Biochemist: The target is a bacterial protein of the ferritin family. What does its binding site look like?

Structural biologist: It is a mostly helical surface, with nonpolar and aromatic side chains set among many charged ones. The structures and binding outcomes we discuss are all computed, not measured.

Biochemist: The target sequence is: MAIKELDFKSIEDVFKYAIMVENRGYEFYTNAAERMTNETAKMFFNEFAEEEREHKRILAELYKSWRREGNWNESLLKEERTPGFDIHDPIIGQAIRKGLASSSFDTTAVDIAIVLEKEASAFYKEAATKVEDAELKKILNWLSTWEDDHYRYMVELNDSLREDYWHDNGFWPF

The starting minibinder, two helices joined by an acidic loop, is: QADALAEIAEEYEEKEEELYDIYLEVLEDDDDDDDDDDDAIDDIEDLLSELYEEYIEEIEEALAQ

Predicted complex (target, then binder):
Amino acid sequence: MAIKELDFKSIEDVFKYAIMVENRGYEFYTNAAERMTNETAKMFFNEFAEEEREHKRILAELYKSWRREGNWNESLLKEERTPGFDIHDPIIGQAIRKGLASSSFDTTAVDIAIVLEKEASAFYKEAATKVEDAELKKILNWLSTWEDDHYRYMVELNDSLREDYWHDNGFWPF
Amino acid sequence: QADALAEIAEEYEEKEEELYDIYLEVLEDDDDDDDDDDDAIDDIEDLLSELYEEYIEEIEEALAQ
Repeated sequence: MAIKELDFKSIEDVFKYAIMVENRGYEFYTNAAERMTNETAKMFFNEFAEEEREHKRILAELYKSWRREGNWNESLLKEERTPGFDIHDPIIGQAIRKGLASSSFDTTAVDIAIVLEKEASAFYKEAATKVEDAELKKILNWLSTWEDDHYRYMVELNDSLREDYWHDNGFWPF
Repeated sequence: QADALAEIAEEYEEKEEELYDIYLEVLEDDDDDDDDDDDAIDDIEDLLSELYEEYIEEIEEALAQ
């Protein structure tokens, strides 16, 4: 499901499509989690679903602030951008990778997540080039960076899972 | 078959966009009486989740053909 080239006719359009992008991510991650039988795999996808839900909340509050007062509630931009997990943490990251490897993890779900996160990052970057408001441009670029971090995280995870699987099971392609 | 998948995706996107038009209207009418508007947002979010599940089921049925 690809995000089409968008023609932003208004700030309302920017927010409508931004919230739609986040909702599609939220629905995907929630559905993926429900299909997992392993609890660590469920937790992994639910953490990403929670991140997308937080993006929706931020966007909704920014839209309300802009509509009521004509300004952006910059305190929302100061909220911690700490993911619910960190794959580079020597304890937490290892637990996540081990939990995913111990289940019949569907690499198709990770492949789809990679596409969605790249499309979300690209959407925000393109939107930032098309809006005139300097603060909205900063917000959109901030969200683009956040989604790009998710994209890179998923690519690294996908590569790591394939290496662990091949080495652990003795399937090394020639 | 490609036509069926394209029609399913188009119908989902149209319904999704209609729901977000309503979502923005609820956000615009939020007079900061606060918690009352949460019920309307929750209702819209429930509808979005149901719409997504229906979309996935239709895609899966089309692919099984």

Each trial is compared with the template, the best design so far. We begin with L to V at position 48 and Y to D at position 55, both in the binder's second helix. L48 grazes target N23 and E27, and Y55 grazes target M1. Would predicted binding get stronger?

Structural biologist: No, it would weaken greatly, and the model cannot place the binder reliably. Such faint contacts don't explain that, though the swaps may disturb the binder's own fold. The starting design remains the template.

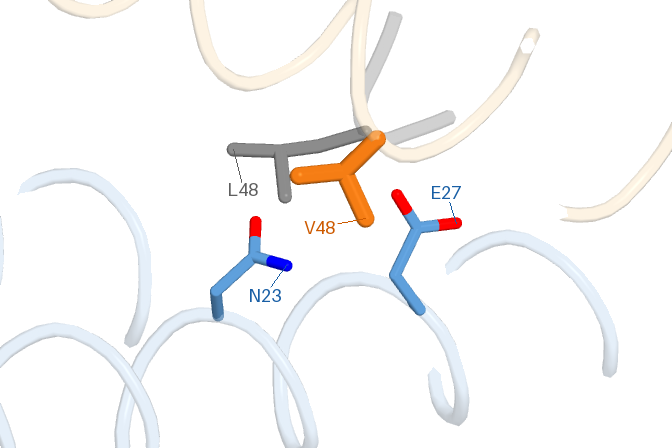
L to V at binder position 48 near target N23 and E27, with the old side chain gray, the new one orange and target residues blue. Here and below, any dashes link polar atoms that lie close in one sampled model; a bond that most other predictions lack is treated as absent in the text.

Biochemist: Next come L to M at position 24, in the first helix, and S to H at position 49, in the second. L24 rests against target E12, K16 and Y63, while S49 hydrogen-bonds to target E27. What's the predicted outcome?

Structural biologist: An improvement, so both enter the template. M24 keeps those neighbors and reaches target F15, plausibly because methionine is longer and more flexible. H49 still hydrogen-bonds to target E27 and now lies against it too. Either could be responsible.

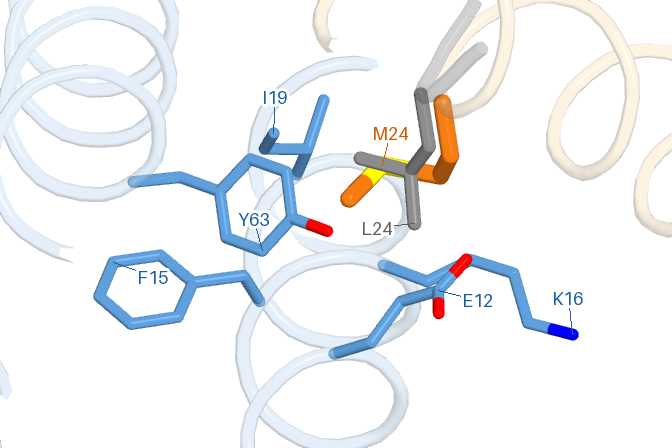
L to M at binder position 24, with target E12, F15, K16, I19 and Y63.

Biochemist: In the first helix, take E to D at position 17 and E to A at position 28. E17 salt-bridges target K16 and hydrogen-bonds to target Y17. E28 bonds with target Y63 and R67 but sits near target E12. Do these swaps impair modelled binding?

Structural biologist: No, they improve it, and both are kept. D17 retains only the salt bridge, and A28 hardly reaches the target. Relieving repulsion from target E12 may outweigh the lost bonds.

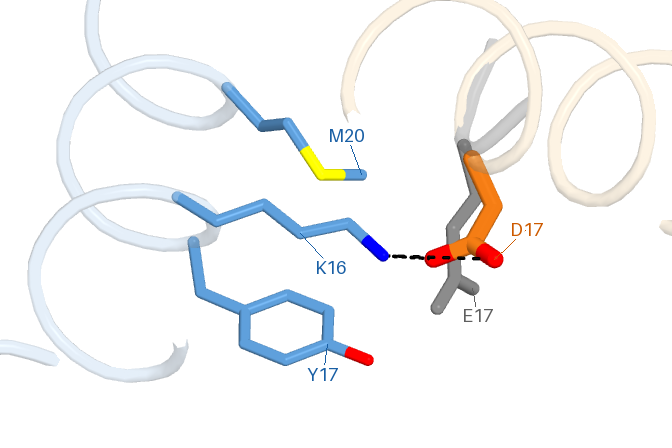
E to D at binder position 17, with target K16, Y17 and M20.

Biochemist: In the same helix, consider A to Y at position 9 and Y to L at position 20. A9 has no lasting contact. Y20 covers target K16, I19, M20 and N23, hydrogen-bonding to the last. Would you expect stronger binding?

Structural biologist: Yes, the prediction is stronger, and the template takes both. Y9 hydrogen-bonds to target R24, while L20 sits against just target K16 and M20. A smaller nonpolar side chain may settle there more easily.

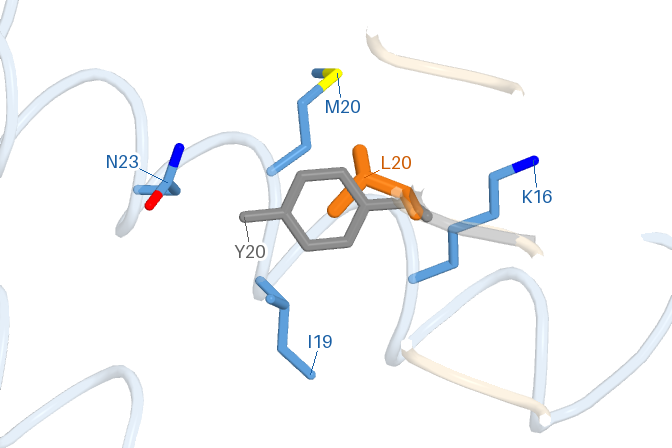
Y to L at binder position 20, with target K16, I19, M20 and N23.

Biochemist: Now E to D at position 11 and I to V at position 59, one in each helix. Neither original residue consistently touches the target. What do the predictions show?

Structural biologist: No meaningful shift, so the template stands. The replacements also stay clear of the target, which probably explains it.

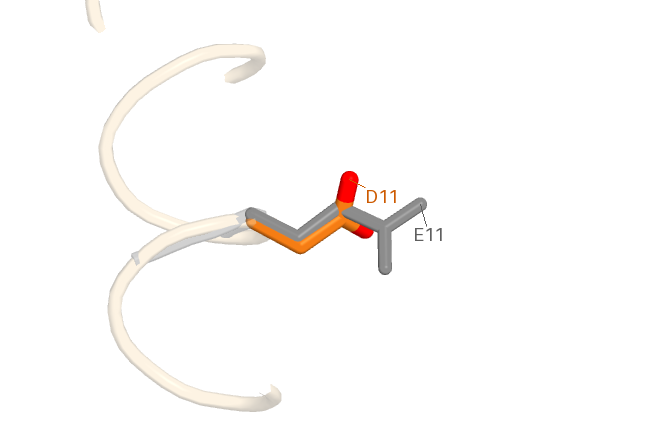
E to D at binder position 11, with no target residue close enough to draw.

Biochemist: Then L to N at position 20 and I to R at position 56. L20 lies on target K16 and M20, and I56, in the second helix, brushes target R35. Is predicted binding impaired?

Structural biologist: Yes, and neither is kept. N20 loses target M20, and R56 brings a positive charge close to target R35. Lost nonpolar contact and repulsion are both plausible causes.

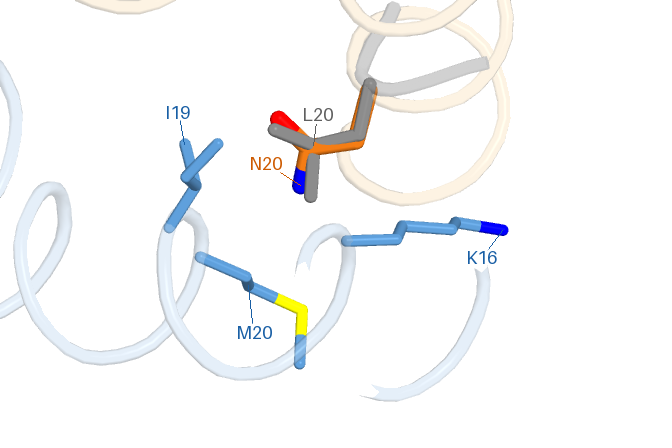
L to N at binder position 20, with target K16, I19 and M20.

Biochemist: Suppose the binder carries D to A at position 21 and D to L at position 32. Helical D21 salt-bridges target K16, and D32, in the loop, does the same with target R68. Would modelled binding strengthen?

Structural biologist: No, it would stay about the same, so we keep the template. Both bridges go, as does the one from binder D30 to target K64. However, binder D37 and the backbone at binder L27 and D29 pick up target R68, so the loop may compensate by rearranging.

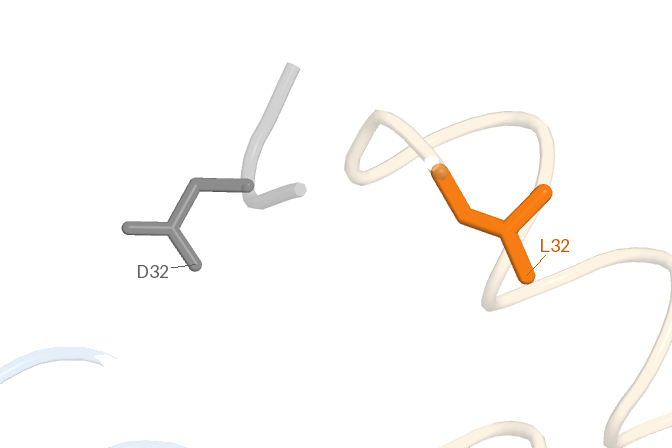
D to L at binder position 32, with the old binder laid onto the new pose and no target residue close enough to draw.

Biochemist: Take D to N at position 17 and L to F at position 27, late in the first helix. D17 salt-bridges target K16, and L27 nestles against target A60, Y63 and K64. What's the computed effect on binding?

Structural biologist: A reduction, so both are dropped. Neutral N17 touches target K16 without a salt bridge. F27 keeps target A60 but trades Y63 and K64 for E61, suggesting that the ring doesn't fit where leucine does.

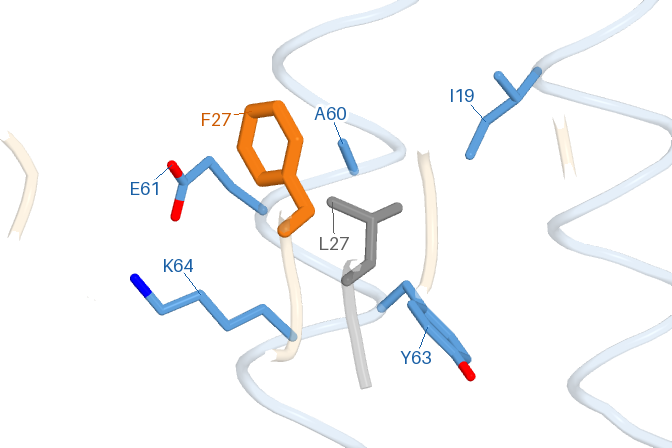
L to F at binder position 27, with target I19, A60, E61, Y63 and K64.

Biochemist: Next are E to W at position 16 and E to D at position 60. E16, in the first helix, lies against target M20 and salt-bridges target R24. E60, in the second, pairs with target R35. Does predicted binding suffer?

Structural biologist: Yes, severely, and the template stays. D60 keeps its bridge, but W16 finds no stable contact, and binder Y9 loses target R24 as well. That points toward position 16, although this pair doesn't isolate it.

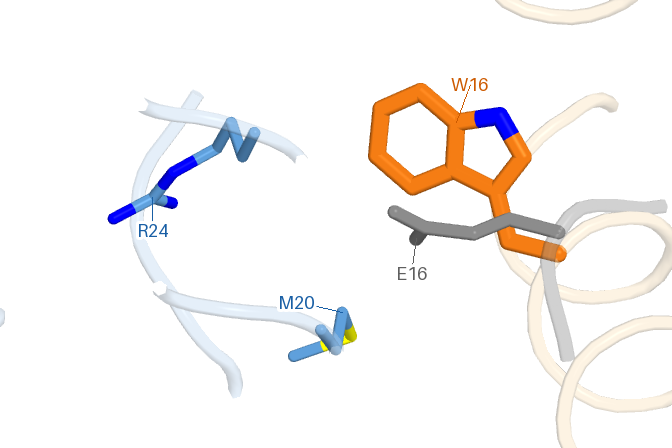
E to W at binder position 16, with target M20 and R24.

Biochemist: Consider A to L at position 28 and L to K at position 48. A28 only skims target Y63 and R67, as L48 does target N23 and E27. Would the model favor this pair?

Structural biologist: No, predicted binding would weaken, so neither carries forward. L28 does pack against target Y63 and R67, and K48 against target N23. But K48 also approaches target K56, and that repulsion could cancel any gain.

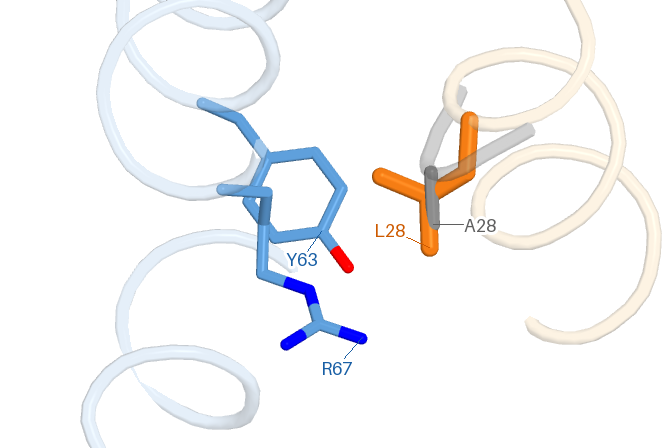
A to L at binder position 28, with target Y63 and R67.

Biochemist: Now D to E at position 31, in the loop, and E to Q at position 53, in the second helix. D31 grazes target R68, and E53 sits near the like-charged target E34. What's the expected result?

Structural biologist: No real change in predicted binding, or in the template. E31 still grazes target R68, and Q53 brushes target E27 and N31. The repulsion that disappears may have cost little.

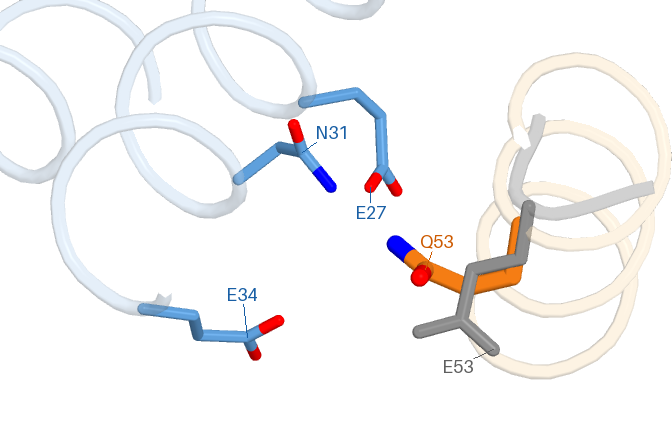
E to Q at binder position 53, with target E27, N31 and E34.

Biochemist: Then A to S at position 28 and E to D at position 53, again the residues skimming target Y63 and R67 and neighboring target E34. Do they harm modelled binding?

Structural biologist: No, it is left intact, and we hold the template. S28 hydrogen-bonds to target Y63, and D53 has no persistent contact. Binder D30 and D32 lose their salt bridges, so gains and losses may balance, or all be minor.

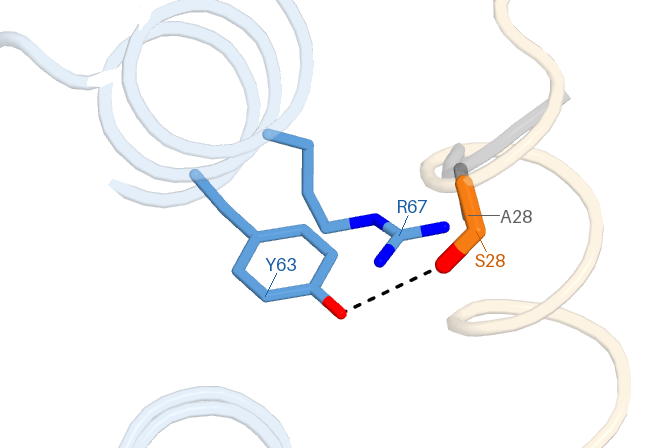
A to S at binder position 28, with target Y63 and R67.

Biochemist: Suppose we have Y to E at position 9 and D to Q at position 31. Y9 hydrogen-bonds to target R24, and D31 is at the fringe of target R68. Would predicted binding rise?

Structural biologist: No, it would stay about level, leaving the template in place. E9 makes no regular contact, and Q31 remains peripheral. The tyrosine's bond looks dispensable, which hints that L20 mattered more when those two arrived together.

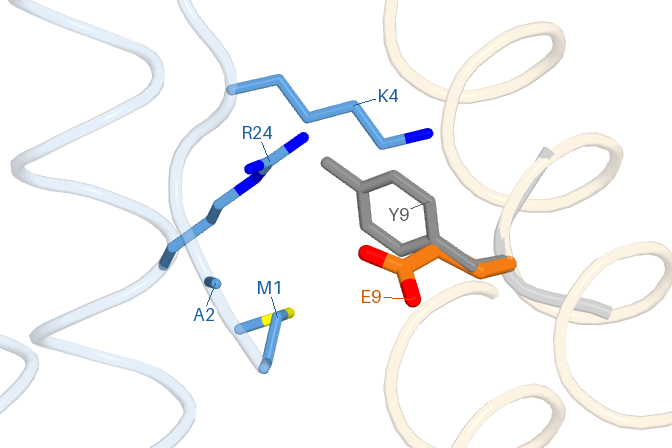
Y to E at binder position 9, with target M1, A2, K4 and R24.

Biochemist: Take D to Y at position 17 and L to V at position 27. D17 pairs with target K16, and L27 spans target A60, Y63 and K64. How does computed binding respond?

Structural biologist: It falls, and neither swap is adopted. Binder Y17 lies against target K16 with a backbone hydrogen bond but no charge pairing. V27 reaches only target A60, probably because it is too short. Both could contribute.

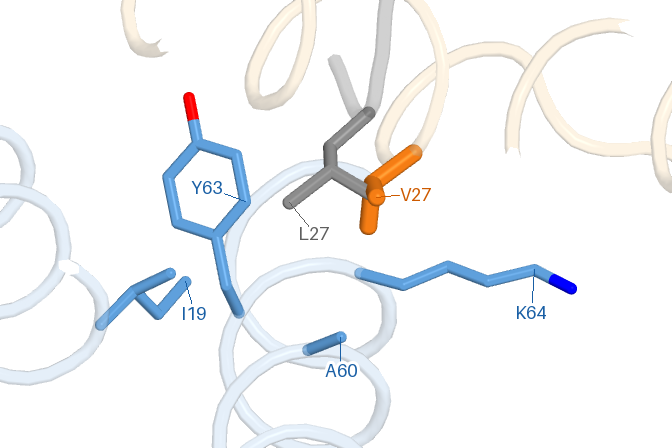
L to V at binder position 27, with target I19, A60, Y63 and K64.

Biochemist: Here L to F at position 27 comes with Y to F at position 52. L27 has those same partners, and Y52, in the second helix, leans on target E27. Does this impair predicted binding?

Structural biologist: Yes, so the template is unchanged. F52 adds target F28 and N31, but F27 shifts to target R57, A60 and E61, away from Y63 and K64. Seeing that displacement with different accompanying swaps makes F27 the likelier cause.

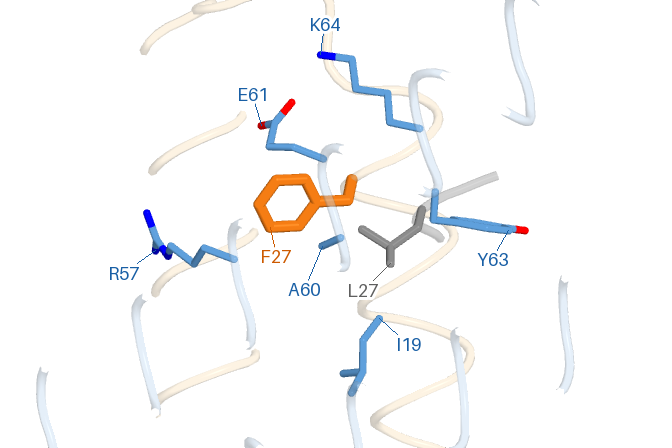
L to F at binder position 27, with target I19, R57, A60, E61, Y63 and K64.

Biochemist: What about Y to F at position 23 and L to I at position 27? Y23, in the first helix, rests on target I19, and L27 on target A60, Y63 and K64. Would modelled binding tighten?

Structural biologist: No, it would be much the same, and the template stays. Both replacements keep those partners. The hydroxyl at 23 seems unnecessary, and isoleucine apparently has the right size for 27.

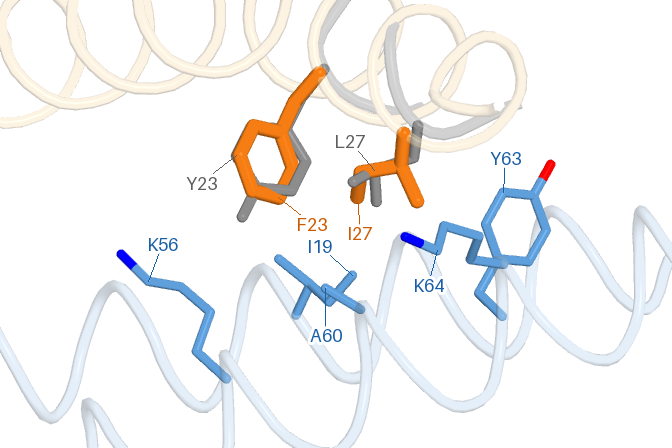
L to I at binder position 27 and Y to F at position 23, with target I19, K56, A60, Y63 and K64.

Biochemist: Next, Y to R at position 12 and D to E at position 30. Y12, in the first helix, brushes target R24. D30, in the loop, lies against target K64 and salt-bridges it. What's the predicted outcome?

Structural biologist: A large reduction, and both are discarded. E30 preserves those contacts, R12 holds none, and binder Y9 loses target R24. Arginine may be unwelcome near that positive residue, but the contacts don't explain so large a drop.

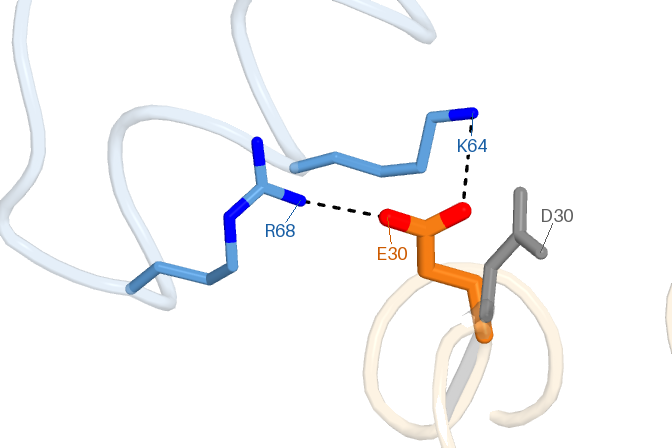
D to E at binder position 30, with target K64 and R68.

Biochemist: Consider E to Q at position 16 and Y to V at position 23. E16 touches target M20 and salt-bridges target R24, while Y23 covers target I19. Is computed binding impaired?

Structural biologist: Yes, and we retain the template. Q16 keeps target M20 but loses the bridge, V23 no longer reaches target I19, and binder D30 lets go of target K64. The missing charge and the missing ring may both matter.

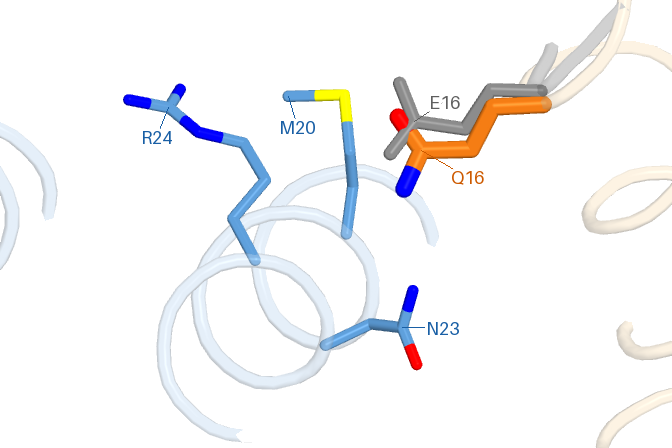
E to Q at binder position 16, with target M20, N23 and R24.

Biochemist: So which design is best overall?

Structural biologist: The template from the fourth trial, carrying Y9, D17, L20, M24, A28 and H49. It is predicted to bind far better than the start, with a confidently modelled interface.

Its sequence is: QADALAEIYEEYEEKEDELLDIYMEVLADDDDDDDDDDDAIDDIEDLLHELYEEYIEEIEEALAQ

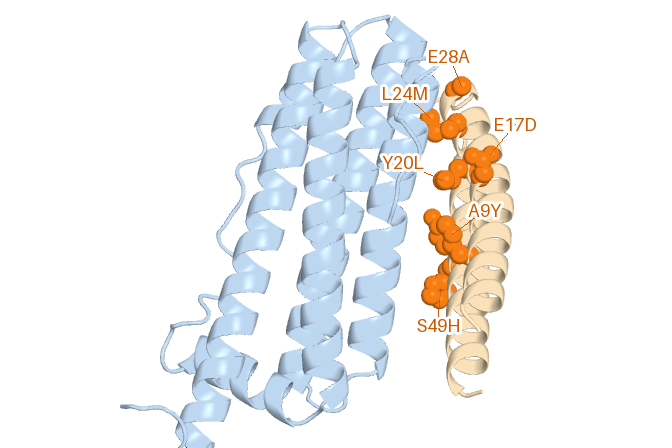
The whole final complex, with the target pale blue, the binder pale orange and the side chains that differ from the start as orange spheres.

Biochemist: What does this target want from a binder?

Structural biologist: Every swap came paired, so these preferences are inferences. The predictions favor a nonpolar stripe along the binder's first helix: leucine at 20 against target K16 and M20, an aromatic ring at 23 on target I19, methionine at 24 reaching target F15 and Y63, and leucine or isoleucine at 27 against target A60, Y63 and K64.

Beside that stripe, they favor glutamate at 16 for target R24, an acid at 17 for target K16, and a small neutral residue at 28. On the second helix, the best design sets H49 and Y52 against target E27, with E45 and E60 bridging target K56 and R35. The loop's individual salt bridges look more expendable, and positions 9, 31 and 53 tolerate the changes tried.

The predictions argue against removing the charge at 16 or 17, using asparagine at 20, valine at 23, or phenylalanine or valine at 27. They also disfavor positive residues at 12, 48 and 56, near the target's own positive charges. Lightly touching residues such as binder Y12, L48 and Y55 deserve caution, since swaps there accompany some of the largest predicted losses.